# Reshaping a small binder against a fungal ABM domain protein

The target is an ABM domain-containing protein from Penicillium, and the binder is a 68-residue miniprotein.

Target sequence: MPVTELALVRFKATEEPPSAAVKERLRAAQQGQSEYSKYPVTFFSQTEDSSFVYLLGGWESVEVHTNDWITSATNQRLLGVFAEDLSVEWMFHLNLDVLACIIRHPLEAPVVAIARFFVEPSKKAEFETTLAAGLTHLGAYIAPLTYAGGWRLDKEGEDEEYVLFTGWNSVEDHFKFAETESFKEYAKIKPLLKGSEIKHGRVEKWE

Starting binder sequence: MSPRDEYYELFDDNYDPRRGRFRPRRSRMSRSNRRLARRILRALRRAGYDREWLDYLEENNFESILLL

The two are predicted to dock like this:
């Protein structure tokens, strides 16, 4: 089953927007990775702090990404170009087919919310059931925008991490959801969480 | 308290509702990402990539090994 790559990248020069040269190199890297993997690669600029950018990609397997692509001459040339400009905050893989995200169209939304939910292993099954029920309500509220998510494959320690992508017309519309009856069903996941993170992104085409 | 503050307080552990902003973070690569980066570096050395470049990368830009 294909997997999703999710990475958070930071611009080292946080006081300036990226140069035209850096943007062109990012477009080239996006194209090169997409051609090699045969899956779309999408960047999202974080709305909360524009020095951060998400990379969403797809691979036939984690091993194709980490054993074959990262060690390839093509990847290494790209890395040499970026080492002075970018750093990686984290990168991991989800049991999610990135084409399912495209088919369900969370990437077509003006804003995508990216939630990271941390769950103790003993609560994973209850979290799945509770989230599925809550997502019928969230899904109805955001329609025709969509959602998609999956579990992290390359875990950090014993805890499970679920990543949920939801589409919104604006960040403000996302916050208005919390004032609705539908949110009460979705929020039933809160007691099952050991922790969480939520941020928003807008598709970045590098001009 | 605004809907924005309430939402972040509910679902983001690093949000400071008193200041209305996220707490500063120290940038540190996670344990799992460090292990992956070291494994990749070993694989690059076995594949015969330029030793001086790899030594430079390990010493100065270790976090960037996972880029792309």
């Amino acid at each position: 089953m294909p997997v999703t790559e999710l990475a958070l990248v930071r611009f080292k020069a946080t006081e300036e927007p990226p140069s035209a040269a850096v943007k062109e190199r990012l477009r080239a890297a996006q194209q090169g990775q997409s051609e090699y993997s045969k899956y779309p690669v999408t960047f999202f600029s974080q709305t909360e702090d524009s020095s951060f950018v998400y990379l969403l990609g797809g691979w036939e397997s984690v091993e194709v990404h980490t054993n074959d692509w990262i060690t390839s001459a093509t990847n290494q040339r790209l890395l040499g170009v970026f080492a002075e400009d970018l750093s990686v905050e984290w990168m991991f893989h989800l049991n999610l087919d990135v084409l399912a995200c495209i088919i369900r169209h969370p990437l077509e939304a003006p804003v995508v919310a990216i939630a990271r939910f941390f769950v103790e292993p003993s609560k994973k099954a209850e979290f799945e059931t509770t989230l599925a029920a809550g997502l019928t309500h969230l899904g109805a509220y955001i329609a025709p925008l969509t959602y998609a998510g999956g579990w992290r494959l390359d875990k950090e320690g014993e805890d499970e991490e679920y990543v949920l992508f939801t589409g919104w017309n604006s960040v403000e519309d996302h916050f208005k959801f919390a004032e609705t009856e539908s949110f009460k069903e979705y929020a039933k996941i809160k007691p099952l969480l050991k922790g969480s993170e939520i941020k928003h992104g807008r598709v970045e085409k590098w001009e | 308290m605004s809907p924005r503050d309430e939402y972040y307080e509910l679902f983001d552990d690093n949000y400071d509702p008193r200041r209305g902003r996220f707490r500063p973070r120290r940038s540190r690569m996670s344990r799992s990402n460090r292990r992956l980066a070291r494994r990749i570096l070993r694989a690059l050395r076995r594949a015969g990539y330029d030793r001086e470049w790899l030594d430079y990368l390990e010493e100065n830009n270790f976090e960037s090994i996972l880029l792309l």

Nothing here was measured in a lab: the structures are computed, and each effect is called from how a structure prediction model scores the interface.

## Helix 1 and the end of helix 2

Trial 1. Please excuse the basic question, but what does Y8M do to affinity for the target?

Result: It reduces it, and by a lot, according to the prediction. The starting design stays the running best. Y8 sits on the binder's first helix, where it hydrogen-bonds to the target's E48 and lies against E48, F175, I198 and H200. M8 still reaches F175 and I198, but the hydrogen bond and the contacts with E48 and H200 are gone. A likely reason is that methionine is greasy enough for F175 and I198 but has no hydroxyl to offer E48.

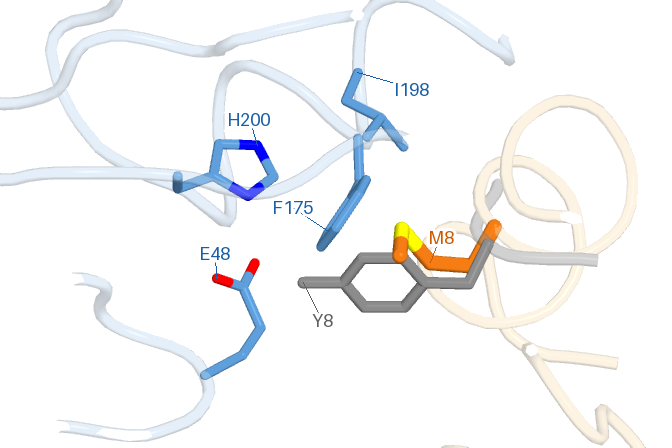
Close-up of Y8M with the target's E48, F175, I198 and H200; the old side chain is gray, the new one orange and the target's residues blue. These views use one predicted model apiece and draw its polar contacts as dashes; the description keeps to bonds found in a majority of the models.

Trial 2. Is the A47M variant worth synthesizing if the goal is tighter binding?

Result: Yes, likely worth it; the model predicts a better binder, and A47M is carried forward in the new running best. Position 47 is near the end of the binder's second helix. The alanine has no lasting contact with the target, while M47 rests against T71, in a target loop. Nearby, the binder's W53 picks up a hydrogen bond to the target's Q76. The longer side chain probably helps simply by reaching a surface that alanine is too short to touch.

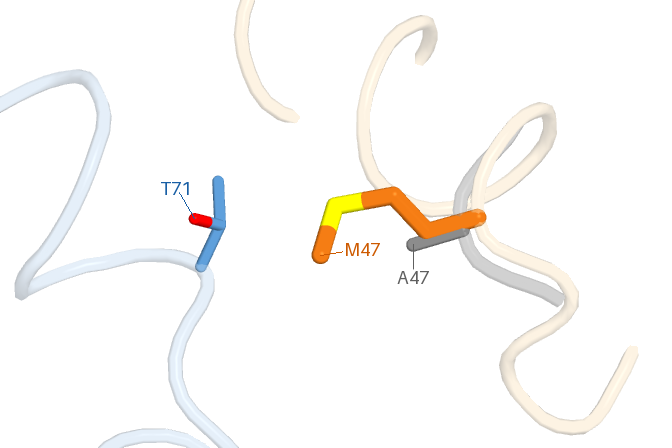
Close-up of A47M with the target's T71.

## Helix 1, its following loop and helix 4

Trial 3. Does combining L10P, D13S, S30N and S64L make this a better binder?

Result: No, a worse one by prediction, so the running best is unchanged. On helix 1, L10 packs against the target's F183 and K190, and P10 loses both. In the loop that follows, D13 hydrogen-bonds to the backbone of S196, whereas S13 only grazes E197. N30 loses the hydrogen bond S30 makes to E156. On helix 4, L64 gives up a hydrogen bond to the backbone of L86 but gains packing on L79, F82, A83 and L86. The losses around positions 10 and 13 may outweigh that gain, though the trial cannot separate the four swaps.

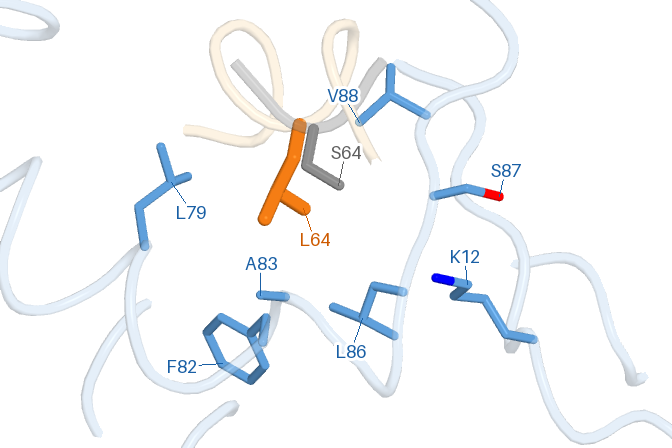
Close-up of S64L with the target's K12, L79, F82, A83, L86, S87 and V88.

Trial 4. What do F11Y, Y49L, N61G and L66Y, made together, do to affinity for the target?

Result: They reduce it sharply in the prediction, and the running best stays put. The model no longer settles on a believable placement for the complex, so there are no new contacts to compare. What was at stake is clear enough. F11, on helix 1, is buried among the target's F117, F183, Y186, L193 and I198; Y49 hydrogen-bonds to the backbone of T71 and A73; N61 bonds to K12; L66 packs on V88 and M91. One possible factor is the polar hydroxyl that F11Y brings to a largely greasy pocket, but any of the four could be responsible.

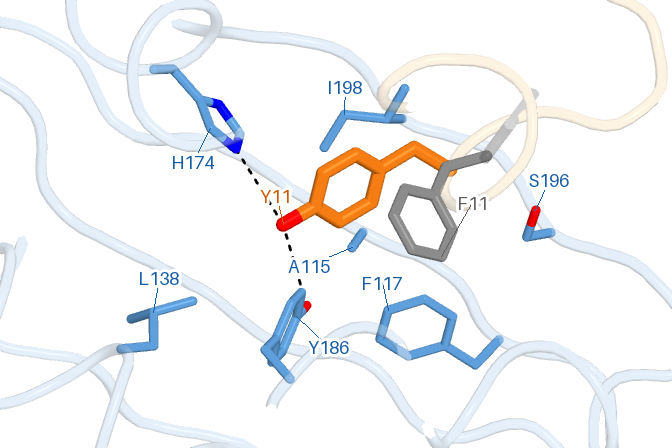
Close-up of F11Y with the target's A115, F117, L138, H174, Y186, S196 and I198.

Trial 5. Is a variant carrying Y8D, F11Q, L44G and L68I worth synthesizing?

Result: No, it probably binds far worse, and the running best remains. Again the predicted complex is too uncertain for its contacts to be read. The swaps strike three areas: Y8 and F11 on helix 1, L44 on helix 2, which packs on the target's T71 and Q76, and L68 at the binder's tail, which packs on A29 and L78. Replacing two aromatics with polar side chains and a leucine with glycine plausibly strips away much of the nonpolar contact, although the share owed to each swap is unknown.

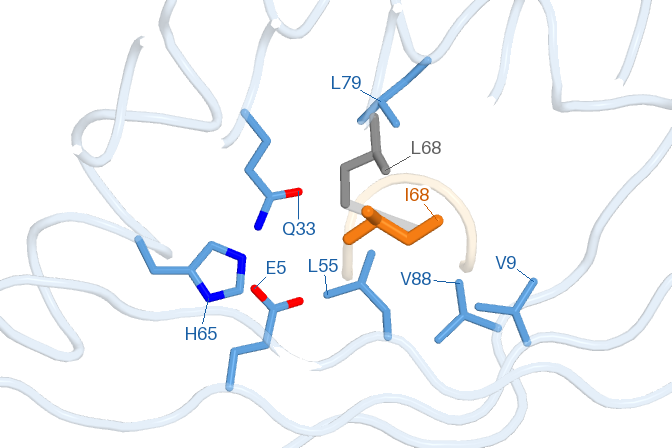
Close-up of L68I with the target's E5, V9, Q33, L55, H65, L79 and V88.

## Helix 2, the 49 loop and the start of helix 4

Trial 6. Does the set R31Y, N33L, Y49W and E63K make this binder better?

Result: No, the prediction has it worse, and nothing is carried forward. On helix 2, N33 hydrogen-bonds to the backbone of the target's M91, and L33 manages only loose contact there. Y31 likewise loses the backbone hydrogen bond R31 makes to E156. In the loop before helix 3, W49 still packs on A73 and Q76 but no longer bonds to the backbone of T71 and A73. K63 trades packing on S87 for a backbone bond to V88. The common thread may be lost hydrogen bonds, since leucine's side chain cannot form one at all.

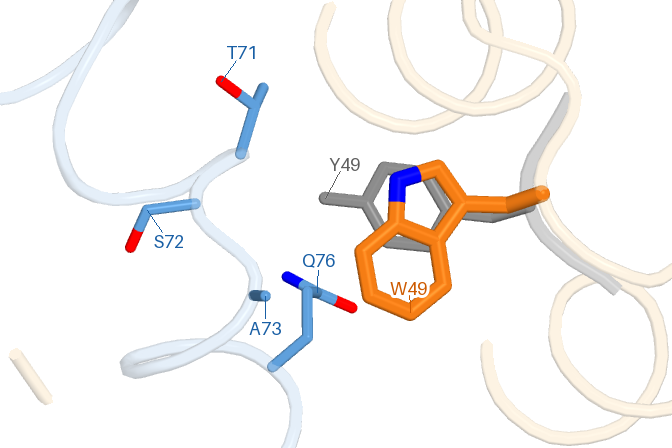
Close-up of Y49W with the target's T71, S72, A73 and Q76.

Trial 7. What happens to affinity with S30H, W53Q, N61Y and E63L together?

Result: It drops a long way, as the model sees it, so the running best holds. None of the four new side chains keeps a lasting contact with the target. Before the swaps, S30 bonds to E156, W53 on helix 3 bonds to Q76 and packs on L79 and G80, N61 bonds to K12 and packs on A83, and E63 packs on S87. Glutamine is smaller than tryptophan and lacks its aromatic surface, which may explain part of the loss at 53, but the bundle hides the individual contributions.

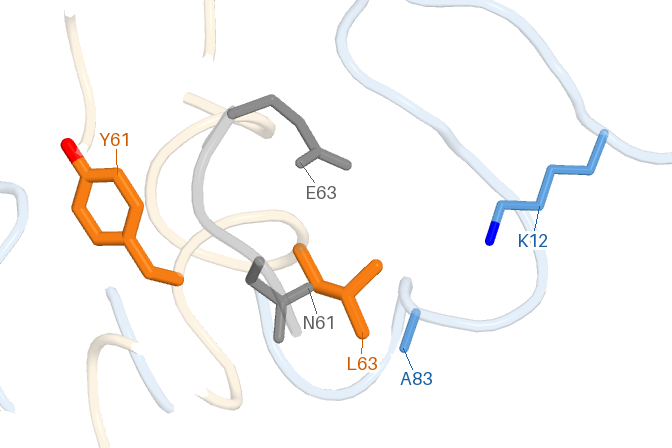
Close-up of N61Y and E63L, with the earlier binder laid onto the new pose, and the target's K12 and A83.

## Helix 3 and helix 4

Trial 8. Is the L57Q variant worth synthesizing if tighter binding is the goal?

Result: Probably not; it is predicted to bind worse, and the running best stays. L57 lies on helix 3 and packs against L79, in a target helix. Q57 drops that contact and only brushes A83. Elsewhere, the binder's Y49 loses its hydrogen bonds to the backbone of T71 and A73. This is a single swap, so the decline belongs to it, and a polar amide is likely a poor replacement for leucine beside a nonpolar leucine.

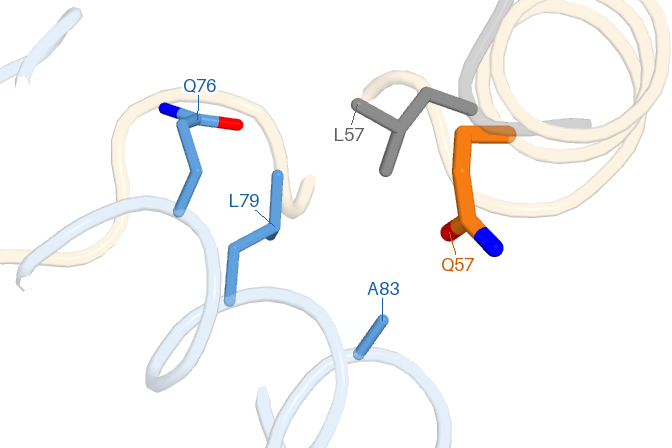
Close-up of L57Q with the target's Q76, L79 and A83.

Trial 9. Does adding Y8K, F22Y, E63Q and S64Y make a better binder?

Result: No, a worse one in the model, and the running best is kept. The contacts alone would not have foretold it. K8 forms a salt bridge with the target's E48, Y22 holds the same packing on E48 and K199 as F22, Q63 bonds to the backbone of V88 and E89, and Y64 packs on L79, F82 and A83 while bonding to their backbone. On the debit side, K8 no longer packs on I198 or H200, and the binder's D12 loses its bond to the backbone of I198. Why the balance comes out negative is not evident.

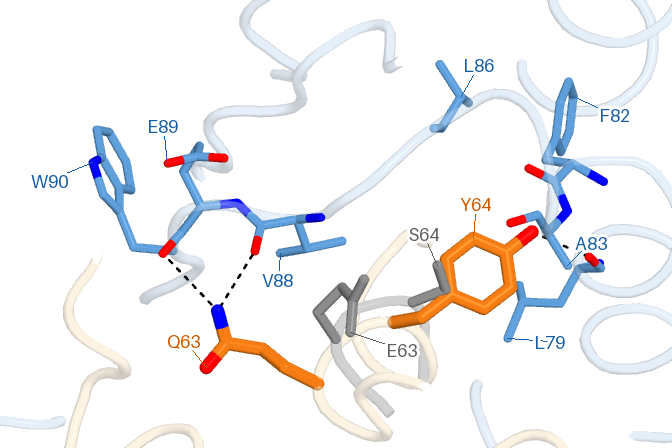
Close-up of S64Y and E63Q with the target's L79, F82, A83, L86, V88, E89 and W90.

Trial 10. What do R4M, E6N, M47T and S64F do to affinity as a group?

Result: They lower it, by prediction, and the running best is unchanged. M4 packs on the target's F175 just as R4 does, and position 6 has no lasting contact before or after. F64 exchanges S64's hydrogen bond to the backbone of L86 for packing on L79, F82, A83 and L86. T47, however, loses the contact that M47 makes with T71. Threonine's shorter reach could account for some of the drop, but the four swaps are not separated.

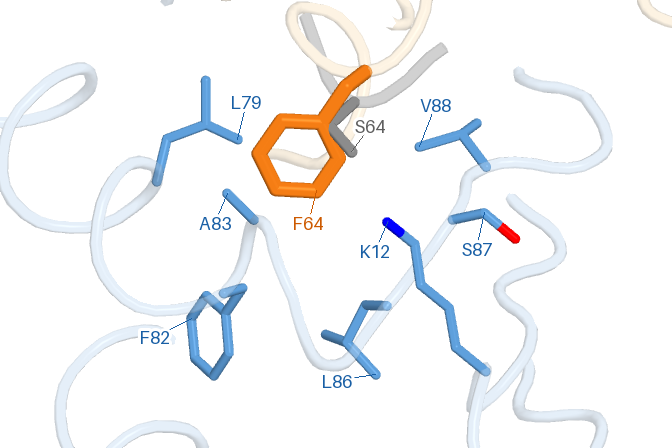
Close-up of S64F with the target's K12, L79, F82, A83, L86, S87 and V88.

## The binder's tail and the helix 1 pocket

Trial 11. Is a variant with R31Q, N33L, E63I and L68E worth making?

Result: No, it probably binds much worse, so the running best carries on. L33 packs on the target's W90 and M91 but loses N33's hydrogen bond to the backbone of M91. I63 finds no lasting contact. At the tail, L68 packs on A29 and L78, with its backbone bonded to H65 and W69; E68 shifts to L55 and keeps only the W69 bond. A negative charge is probably unwelcome in that greasy spot, though it is one swap of four.

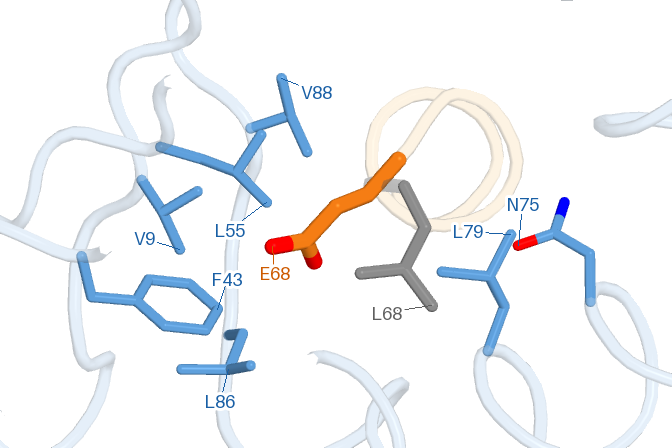
Close-up of L68E with the target's V9, F43, L55, N75, L79, L86 and V88.

Trial 12. Does the combination F11W, R51P, E63D and S64L make this a better binder?

Result: Yes, it does, in the prediction, and all four swaps join A47M in the new running best. W11 keeps F11's neighbors, F117, F183, Y186, L193 and I198, and adds A187, I189 and K190. D63 bonds to the backbone of V88, and L64 swaps a hydrogen bond to the backbone of L86 for packing on L79, F82 and A83. Position 51 touches nothing on the target in either form. The larger aromatic surface of tryptophan is a reasonable partial explanation, but the credit belongs to the group.

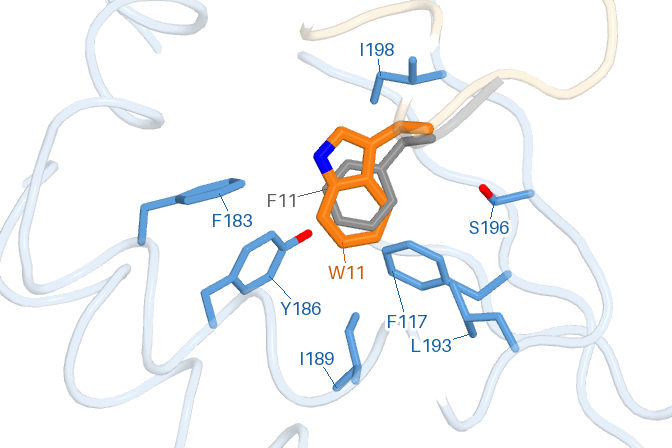
Close-up of F11W with the target's F117, F183, Y186, I189, L193, S196 and I198.

Trial 13. What does L10Y do to affinity for the target?

Result: It leaves it about where it was, the model suggests, and the running best is not replaced. L10 and Y10 make the same contacts: both pack on F183 and K190, and both keep the backbone hydrogen bond to K190. This spot on helix 1 apparently accepts either an aliphatic or an aromatic side chain.

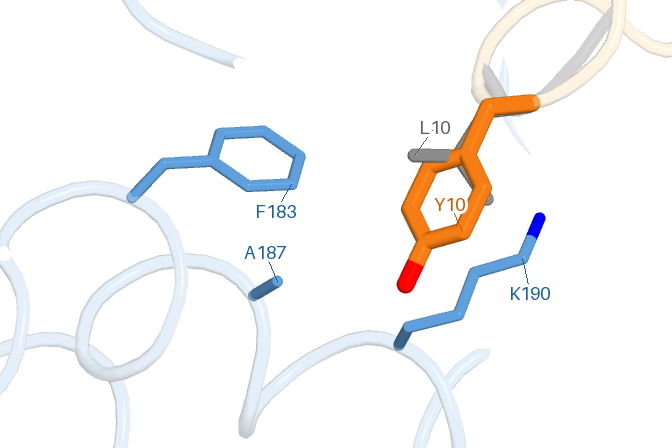
Close-up of L10Y with the target's F183, A187 and K190.

Trial 14. Is the variant with Y8H, L10F, N33Y and I40V worth synthesizing?

Result: No, the prediction is for much weaker binding, and the running best stays. F10 keeps L10's contacts and adds A187, and V40 still packs on I70, as I40 does. H8 retains the hydrogen bond to E48 but loses I198 and H200, while Y33 loses N33's bond to the backbone of M91. Histidine's smaller ring may not cover the surface that tyrosine does; still, the swaps came together and the blame cannot be assigned.

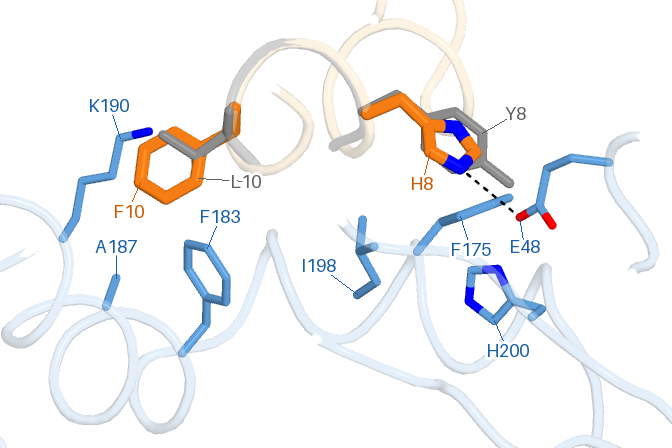
Close-up of Y8H and L10F with the target's E48, F175, F183, A187, K190, I198 and H200.

## The tail, the loop after helix 1 and helix 4

Trial 15. Does L68I, on its own this time, make this binder a better one?

Result: No, a worse one by prediction, and L68 is retained. I68 leaves A29 and L78 to pack on Q33 and W69, and its backbone keeps the hydrogen bond to H65 but not the one to W69. Isoleucine is as greasy as leucine, so shape is the likelier culprit: its branch sits closer to the backbone.

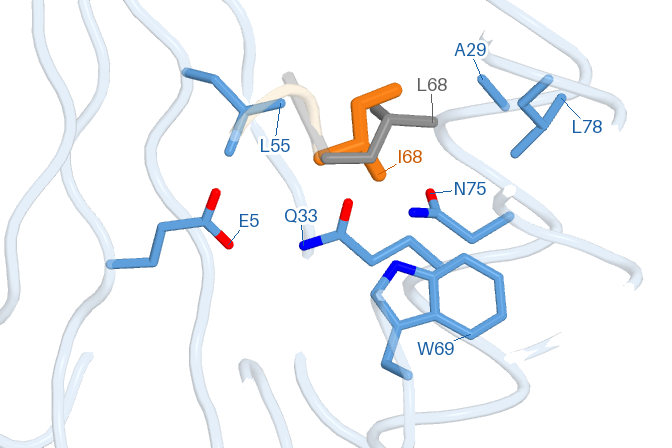
Close-up of L68I with the target's E5, A29, Q33, L55, W69, N75 and L78.

Trial 16. And D12R: what does it do to affinity?

Result: It cuts it severely, in the model's estimate, so the running best keeps D12. This loop residue forms a salt bridge with the target's K199 and hydrogen-bonds to the backbone of I198. R12 has no lasting contact at all, and the neighboring Y8 loses its hydrogen bond to E48. Reversing the charge most likely turns attraction to K199 into repulsion.

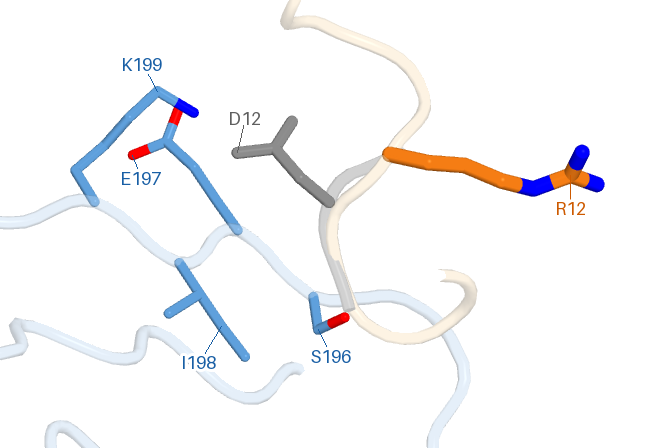
Close-up of D12R with the target's S196, E197, I198 and K199.

Trial 17. Is a variant with A43Y, M47Q, L64M and L66E worth synthesizing?

Result: No, it probably binds far worse, and the running best is untouched. Y43 gains packing on N67, but Q47 loses T71, M64 trades L79, F82 and A83 for a faint touch on V88, and E66 gives up M91. An acid is a doubtful partner for a nonpolar methionine, so L66E may contribute, yet the bundle leaves that unproven.

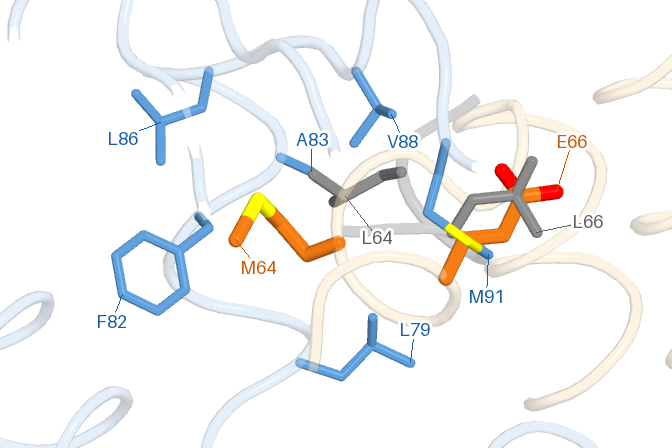
Close-up of L64M and L66E with the target's L79, F82, A83, L86, V88 and M91.

Trial 18. Does L68M make this binder a better binder?

Result: No, it's predicted to be no different, and the running best stays as it is. M68 still packs on A29, exchanges L78 for Q33 and L55, and keeps both backbone hydrogen bonds, to H65 and W69. Methionine's flexible, unbranched chain probably lets it settle here where isoleucine does not.

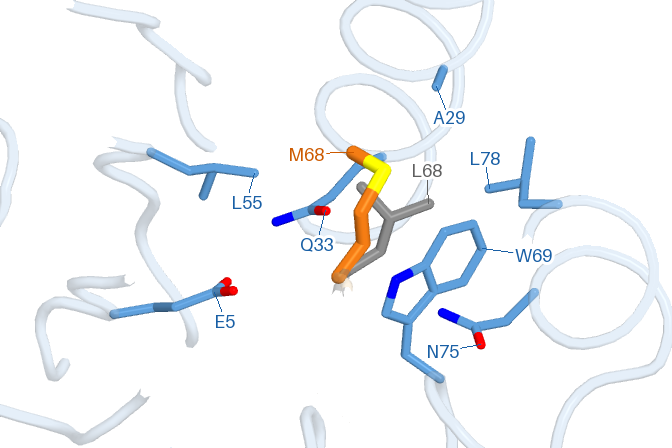
Close-up of L68M with the target's E5, A29, Q33, L55, W69, N75 and L78.

## The best design

The overall best is the design from trial 12, which carries A47M, F11W, R51P, E63D and S64L. It is predicted to be far better than the starting binder, with a confidently modelled interface.

Best binder sequence: MSPRDEYYELWDDNYDPRRGRFRPRRSRMSRSNRRLARRILRALRRMGYDPEWLDYLEENNFDLILLL

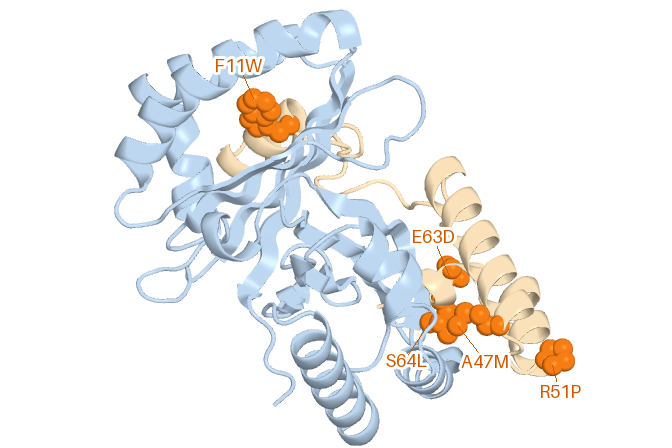
The whole final complex, with the target pale blue, the binder pale orange and the side chains that differ from the start shown as orange spheres.

## What this target wants from a binder

The predictions favor a large, greasy aromatic at position 11, set among the target's F117, F183, Y186, L193 and I198. Tryptophan arrives in a winning group, while tyrosine and glutamine appear only in groups that fall badly. Next to it, position 8 favors tyrosine, which can both bond to E48 and cover F175, I198 and H200. Methionine alone is costly there, and aspartate, lysine and histidine all sit in losing groups. Position 10 is more forgiving, with leucine and tyrosine predicted equal.

Position 12 wants a negative charge facing K199, and a positive one is best avoided. On helix 2, a long nonpolar side chain at 47 is favored for reaching T71. Asparagine at 33, bonded to the backbone of M91, is the safer choice, since every group that replaces it does worse.

Helix 3 favors leucine at 57 over glutamine. On helix 4, leucine at 64 and aspartate at 63 belong to the best design, but leucine at 64 also appears in a losing group, so neither is proven by itself. At the tail, position 68 favors an unbranched or leucine-like greasy chain that preserves the backbone bonds to H65 and W69; isoleucine is worse alone, and glutamate is suspect.

The broad advice is to fill the greasy pockets, match the charge at K199 and protect the hydrogen bonds to the target's backbone. Added contacts are not a guarantee, as trial 9 shows, and all of this remains prediction until someone tests it.